Q: The starting design is a nanobody against SH3 domain-binding glutamic acid-rich-like protein 3.

The target sequence is: MGVIVYVSSVSSSTELKKHQQKITMVLDGKKIPYEVKDIASSEEAKTEMKHLAGVDAHPPQIANDNVYCGDFFGFDEAVESEELTQFLKL

The starting nanobody is: EVQLVESGGGLVQPGGSLTLSCAASGFTFSTKSMAWYRQAPGKKRELVAGIYSDGITSYMDSVKGRFTISRDNAKNSVYLQMNSLRAEDTAVYYCAARGSDINSERYWGQGTLVTVSS

Backbone model:
Amino acid sequence: MGVIVYVSSVSSSTELKKHQQKITMVLDGKKIPYEVKDIASSEEAKTEMKHLAGVDAHPPQIANDNVYCGDFFGFDEAVESEELTQFLKL
Amino acid sequence: EVQLVESGGGLVQPGGSLTLSCAASGFTFSTKSMAWYRQAPGKKRELVAGIYSDGITSYMDSVKGRFTISRDNAKNSVYLQMNSLRAEDTAVYYCAARGSDINSERYWGQGTLVTVSS
Repeated sequence: MGVIVYVSSVSSSTELKKHQQKITMVLDGKKIPYEVKDIASSEEAKTEMKHLAGVDAHPPQIANDNVYCGDFFGFDEAVESEELTQFLKL
Repeated sequence: EVQLVESGGGLVQPGGSLTLSCAASGFTFSTKSMAWYRQAPGKKRELVAGIYSDGITSYMDSVKGRFTISRDNAKNSVYLQMNSLRAEDTAVYYCAARGSDINSERYWGQGTLVTVSS
């Protein structure tokens, strides 16, 4: 159905907040539809994220429906190499 | 001035091990994500492993279980322990850092060559 960005609205480092912001700013700028799920306010979102990305994963994480796309490192590389559509499985 | 200096590359037999090091200066190391990339001849540069400022790690699938990225904030250094090396791991390995600005340029080292050959 679409791109999902898992974030945390609390207890984020400055670096983590910037990573989450970069993801949404890039998606907005490219007019790619996405949904944000906040693991700090939703236990279901937290469980979904860890199921897709692993039990030790921390936000941000990106998926397309139930298919894991990657974390910030993967997203950032896809932007730099102009392969974002492939990364998002669109 | 940002500087990233890689070391530890060399010639190694298949199944062998190497440890790569990257010494960083010119920025606040403890607040930055660091990564290792590699580029084999005739191939695009690819992400190998990354480490967030809080120590959480990320790996490409082909190196999971064989490579370990780590950081030492007291020494402004990031490391890549490479075990069970294969010929396909032959590449120039680059250390990289991302600036904190959303539009900032990624900083790169000059690379260290790893050759896996009998």

How does it sit on the target?

A: It lies across a mostly helical surface. Numbered sequentially, not by an antibody scheme, the binder's Ser33 and Ser53, in the CDR1 and CDR2 loops, hydrogen-bond to target Glu15. Binder Ser33, Ala35, Leu47, Tyr52 and Ser58 gather around target Phe73. In CDR3, Arg98 and Arg106 form salt bridges with an acidic patch made of target Asp76, Glu77 and Glu80, while framework Lys44 pairs with target Glu83. All structures and binding outcomes here are computed predictions, not assay results.

Q: Give me a call on the first round, Tyr52His + Ile102Glu: keep, cut, or indifferent?

A: Keep; predicted binding improves greatly, and this becomes the parent sequence. In CDR2, histidine gives up tyrosine's contacts with target His58 and Asp71, but stays against Phe73, touches Leu16 and hydrogen-bonds to His19. In CDR3, isoleucine's packing against target Lys22 and Met25 gives way to a hydrogen bond with His19 and a backbone hydrogen bond with Lys22. These polar contacts may outweigh placing a glutamate near target Glu15, though neither mutation can be credited alone.

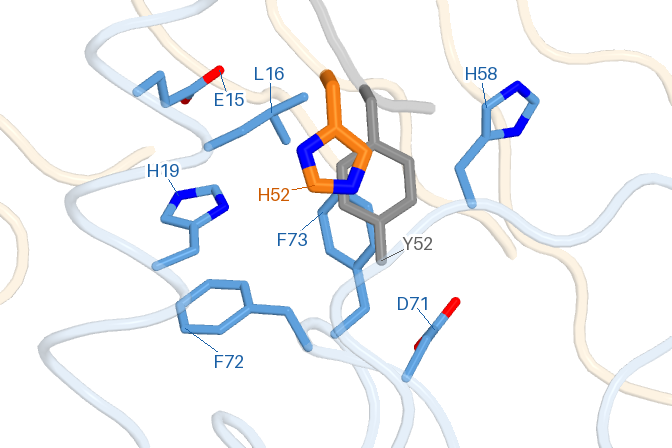
Tyr52His, with the old side chain gray, the new one orange, and target residues including His19, Asp71 and Phe73 blue. Here and below, any dashes link polar atoms that lie close in one sampled model; the discussion ignores those that don't recur across predictions.

Q: Is Ser33His harmful or helpful?

A: Very harmful, the predictions suggest. This CDR1 serine hydrogen-bonds to target Glu15 through both backbone and side chain while resting against Phe73. With histidine, no reliable binding arrangement emerges. A ring is probably too large for the space.

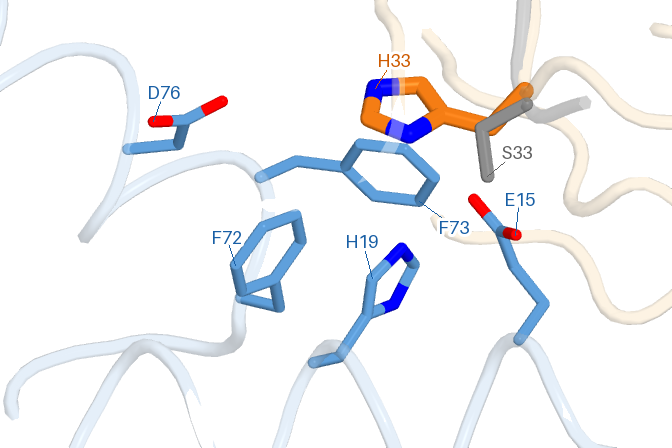
Ser33His beside target Glu15, His19 and Phe73.

Q: Does Ser33Phe + Ser58Thr help or hurt?

A: It hurts predicted binding badly. In the parent sequence, these serines flank target Phe73, with Ser33 bonded to target Glu15 and Ser58 to target Asp71. The variant cannot be placed with confidence. Phenylalanine adds bulk and removes a hydroxyl, but its effect cannot be separated from threonine's.

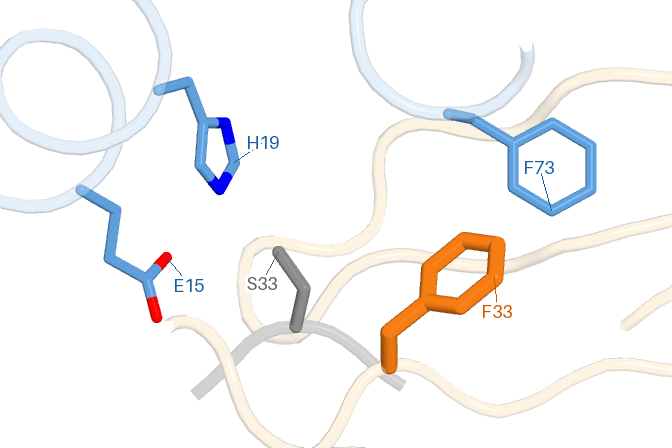
Ser33Phe with target Glu15, His19 and Phe73.

Q: Does the Ile56Arg variant bind the target more tightly than the parent sequence?

A: No, modelled binding is essentially unchanged, so Ile56 stays. This CDR2 residue leans on target His58; arginine does the same and also reaches Leu16. Its long hydrocarbon stem may stand in for isoleucine, while its charge finds no salt-bridge partner.

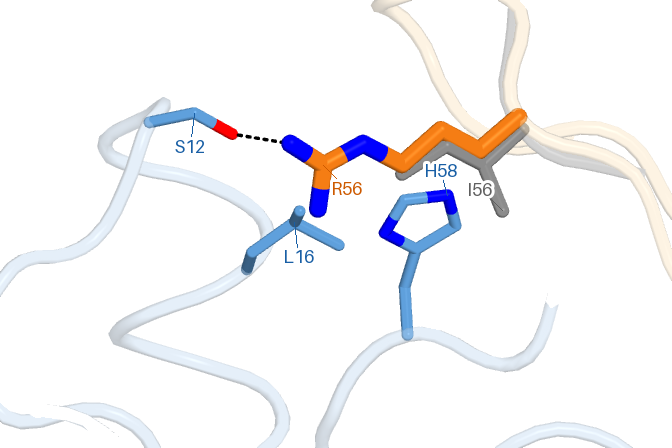
Ile56Arg near target Ser12, Leu16 and His58.

Q: Does Ser58His represent an improvement in binding?

A: No, a large predicted regression. The binder's small Ser58, in CDR2, hydrogen-bonds to target Asp71 while touching Phe73. Histidine leaves no trustworthy pose to inspect, but it plausibly cannot make that bond without crowding its neighbours.

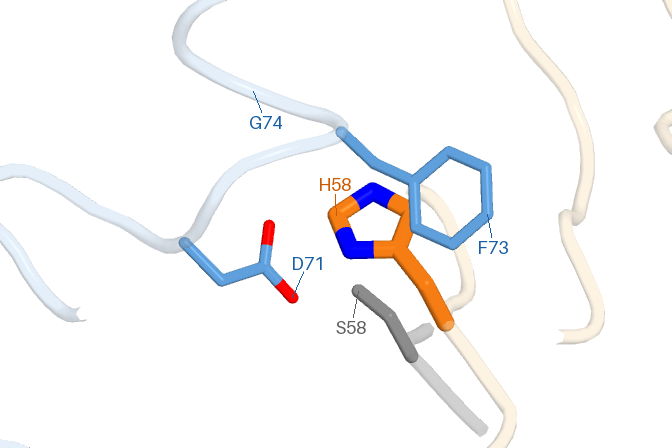
Binder Ser58His beside target Asp71, Phe73 and Gly74.

Q: Would Asp54Met hurt the binder's grip on the target?

A: No, it is expected to improve it, and Met54 joins the parent sequence. The aspartate in CDR2 only grazes target Ser13 and Leu16, whereas methionine settles against Leu16. A flexible, nonpolar side chain is likely a better neighbour for leucine than a short, charged one that prefers water.

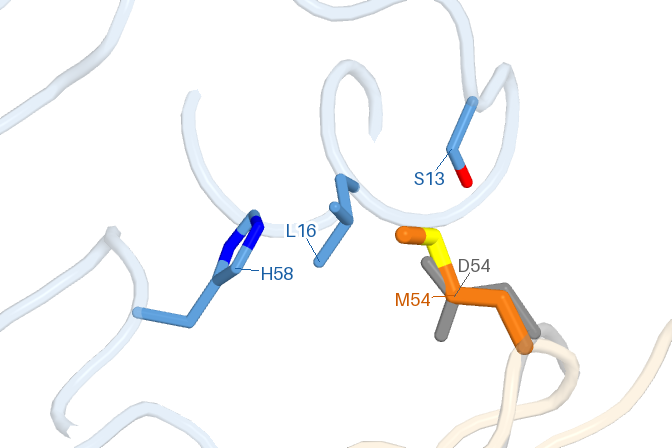
Asp54Met with target Ser13, Leu16 and His58.

Q: What is the call on Ser33Met: keep, cut, or indifferent?

A: Cut; computed binding worsens sharply. Methionine lies against target Phe72 and Phe73 but loses serine's hydrogen bonds to Glu15. Binder Arg98, Ser100 and Asp101 pick up packing contacts, while Glu102 loses its backbone bond with target Lys22. Extra packing seems a poor substitute for a small polar anchor, consistent with the other Ser33 replacements.

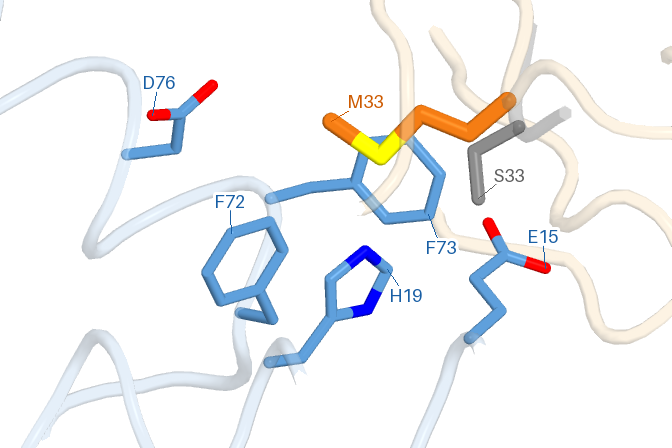
Ser33Met among target Glu15, Phe72 and Phe73.

Q: Is Gly50Tyr + Arg98Tyr harmful or helpful?

A: Strongly harmful, going by the prediction. Gly50 in CDR2 just brushes target Phe73, and binder Arg98 bridges to target Asp76 and Glu80 despite the nearby positive charge of Lys22. The variant has no dependable pose. Crowding at position 50, lost charge pairing at 98, or both could be responsible.

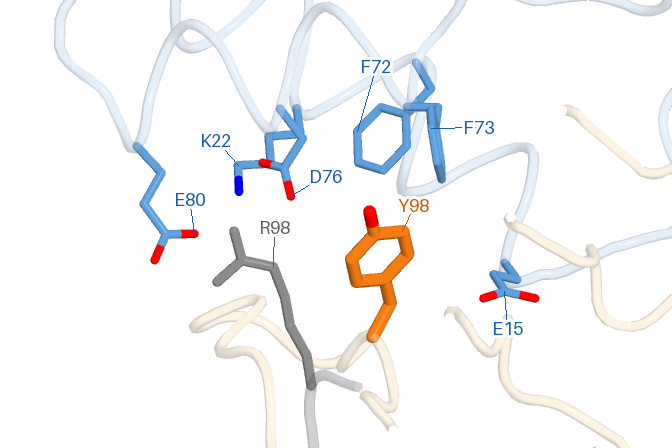
Arg98Tyr with target Lys22, Asp76 and Glu80.

Q: Does Glu102Tyr + Arg106Val help or hurt?

A: It hurts, by a wide computed margin. At binder position 102, tyrosine rests on target Met25, replacing glutamate's contacts with Lys18, His19 and Lys22. Valine at 106 hardly reaches target Glu80, where arginine forms salt bridges with both Glu77 and Glu80. New packing by binder Met54 and Ser100 apparently cannot make up for these CDR3 losses, though each mutation's share is unclear.

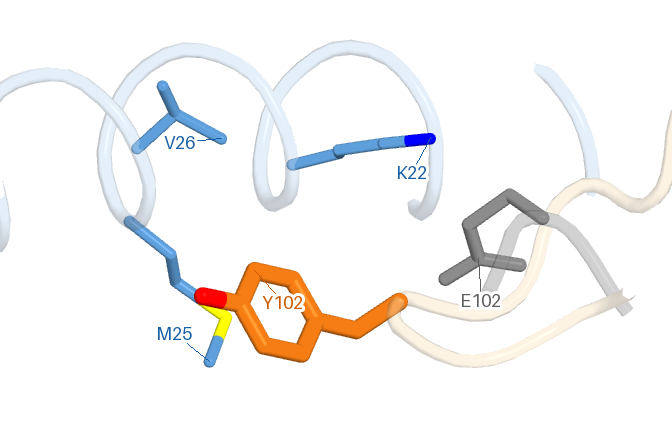
Glu102Tyr near target Lys22, Met25 and Val26, with the old binder laid onto the new pose.

Q: Does Lys32Tyr + His52Trp bind more tightly than the parent sequence?

A: No; predicted binding is much weaker. Lys32 in CDR1 only skims target Glu15, and tyrosine makes no lasting contact. Tryptophan spreads across target Glu15, Leu16, His19, Pro60 and Phe73, but lacks histidine's hydrogen bond to Glu15. Binder Ser33 and Glu102 lose backbone bonds to the target, and Met54 comes off target Leu16. The larger ring may displace its neighbours, although this round does not isolate it.

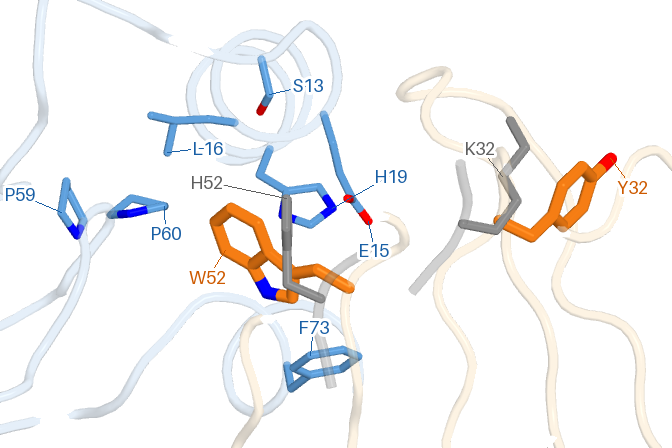
Lys32Tyr + His52Trp with target Glu15, Leu16, His19, Pro60 and Phe73.

Q: Is Ser33Ile + Ser58Lys an improvement?

A: No, a severe regression in modelled binding, with no convincing placement on the target. The serine hydroxyls that bond to target Glu15 and Asp71 are both gone. Lysine could in principle pair with aspartate, but the space around target Phe73 probably suits neither a long chain nor a branched one.

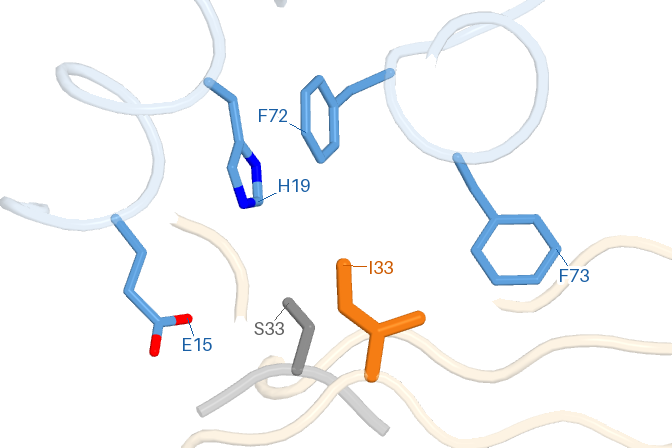
Ser33Ile beside target Glu15, His19, Phe72 and Phe73.

Q: Would Ile51Val + Ser53Lys hurt the binder's grip?

A: Yes, it is predicted to weaken binding greatly. In CDR2, Ile51 has only a glancing contact with target Phe73, while Ser53 holds target Glu15 through backbone and side-chain hydrogen bonds. Disturbing those bonds is the likelier cause, but with paired mutations and no reliable pose, that remains an inference.

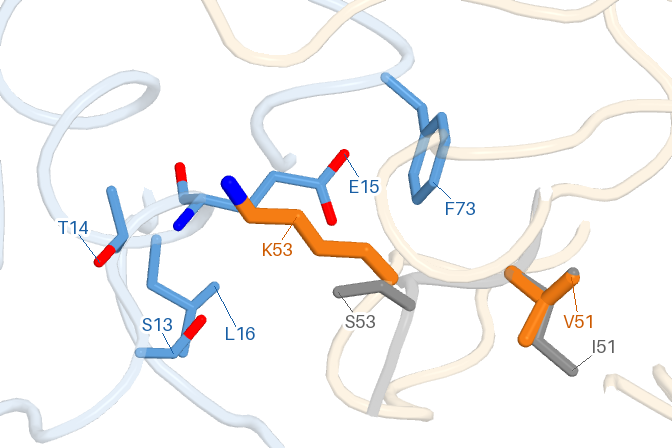
Ile51Val + Ser53Lys laid onto the earlier design's pose, near target Glu15, Leu16 and Phe73.

Q: Keep, cut, or indifferent on His52Tyr + Glu102Ile?

A: Cut; predicted binding falls steeply. This restores the starting residues at both positions. Tyrosine contacts target Glu15, Leu16, His19 and Phe73 without histidine's hydrogen bond to Glu15. Isoleucine meets target Gln21 and Met25 without the backbone bond to Lys22, and framework Tyr37 loses a hydrogen bond to target Glu77. As in the first round, the more polar pair seems to fit better.

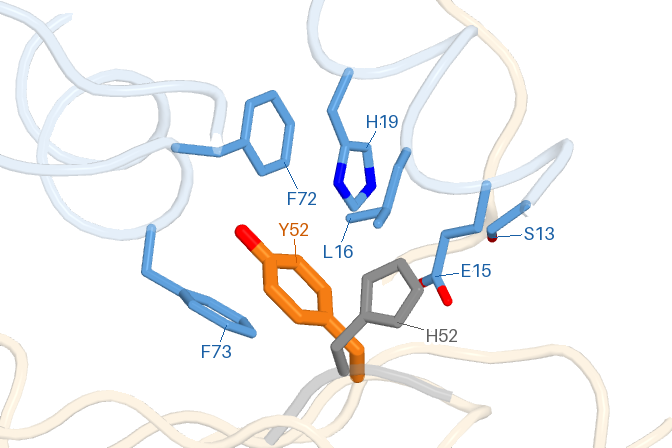
His52Tyr among target Glu15, Leu16, His19 and Phe73.

Q: Is Arg106Glu harmful or helpful?

A: Harmful, apparently, with a large predicted loss. Arginine's salt bridges to target Glu77 and Glu80 depend on its positive charge. Glutamate would face those acids with a negative one, and repulsion could explain why no credible complex emerges.

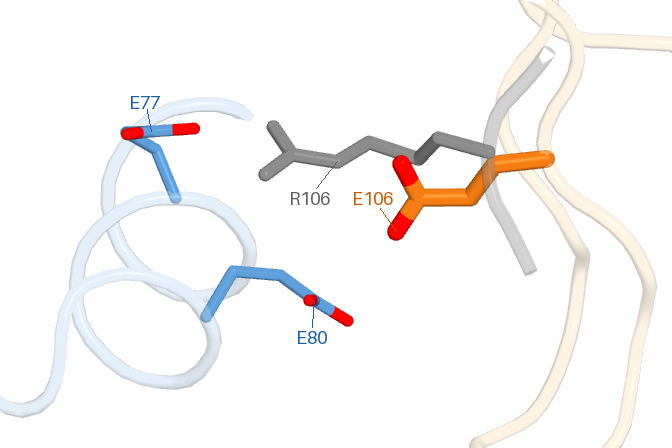
Arg106Glu laid onto the earlier design's pose, beside target Glu77 and Glu80.

Q: Does Gly50Leu help or hurt?

A: It hurts heavily in the prediction. Binder Gly50 scarcely meets target Phe73, yet leucine leaves the pose unresolved, as does the earlier pair containing Gly50Tyr. Glycine's value may be the room it leaves for the target's ring.

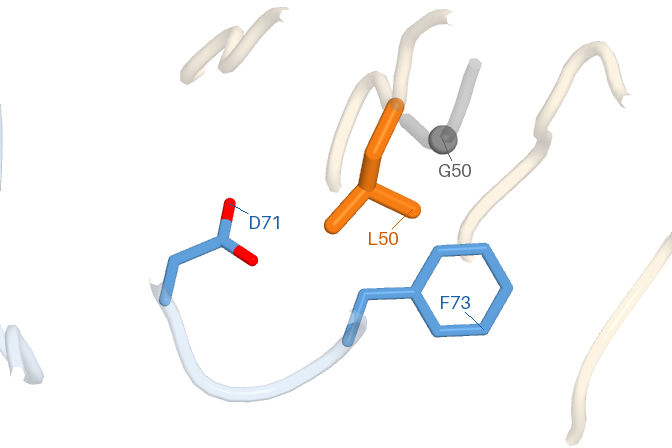
Gly50Leu with target Asp71 and Phe73.

Q: Does Gly99Pro bind more tightly than the parent sequence?

A: Yes, it is predicted to bind more tightly, and Pro99 is carried forward. Neither residue at this CDR3 position makes steady contact with the target, although binder His52 gains packing against target His19. The contacts do not fully explain the gain. Proline restricts the backbone and may steady the loop in a useful shape.

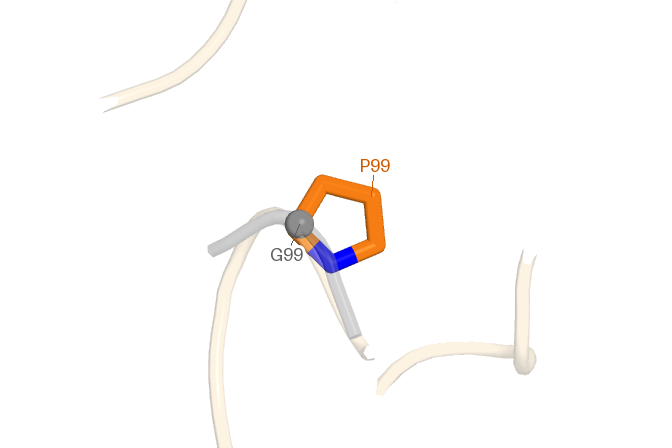
Gly99Pro, with no target residue close enough to be drawn.

Q: Does Met54His represent an improvement?

A: No, a major regression in computed binding, so Met54 stays. Methionine lies against target Ser13 and Leu16, while histidine keeps only Ser13. Binder His52 also loses its hydrogen bond and packing with target His19, and Arg98 its packing with target Glu80. Like aspartate, polar histidine seems a poorer partner for the target's leucine.

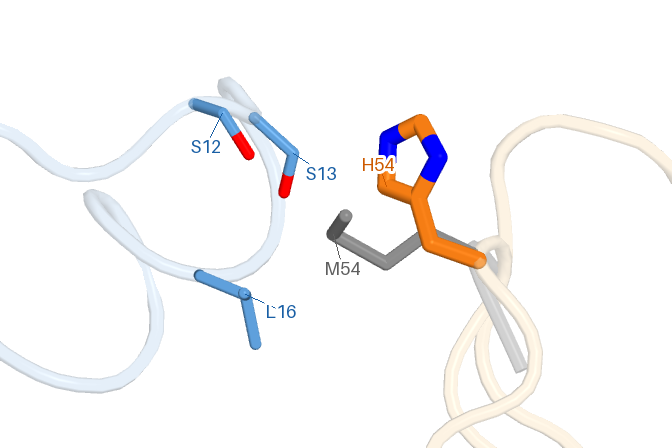
Met54His near target Ser12, Ser13 and Leu16.

Q: Which design ranks best overall?

A: The one carrying Tyr52His + Asp54Met + Gly99Pro + Ile102Glu. Its predicted binding is far better than the starting design's, and its interface is modelled with confidence.

Its sequence is: EVQLVESGGGLVQPGGSLTLSCAASGFTFSTKSMAWYRQAPGKKRELVAGIHSMGITSYMDSVKGRFTISRDNAKNSVYLQMNSLRAEDTAVYYCAARPSDENSERYWGQGTLVTVSS

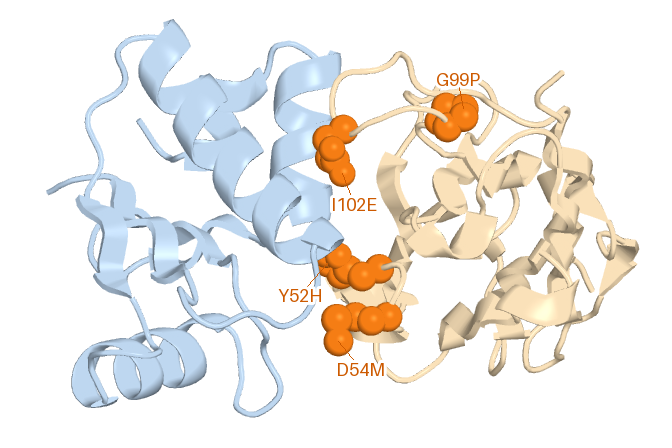
The whole final complex, with the target pale blue, the binder pale orange and side chains that differ from the start as orange spheres.

Q: What does this target want from a binder?

A: The predictions favor small residues at the centre: binder Ser33 and Ser53 bonding to target Glu15, Ser58 bonding to target Asp71, and Gly50 apparently leaving room for target Phe73, which rests against framework Leu47. Nearby, they favor binder His52 and Glu102 as a pair, facing the target helix that carries His19 and Lys22, and nonpolar Met54 against target Leu16. Binder position 56 accepts isoleucine or arginine, and proline is preferred to glycine at 99.

The target's acidic patch is best met with positive charge, from binder Arg98 and especially Arg106, whose charge reversal is costly on its own. Framework Tyr37 and Lys44 add contacts with target Glu77 and Glu83. The predictions argue against bulk at binder positions 33, 50 and 58, aspartate or histidine at 54, negative charge at 106, and extra packing that comes at the cost of the hydrogen bonds to target Glu15.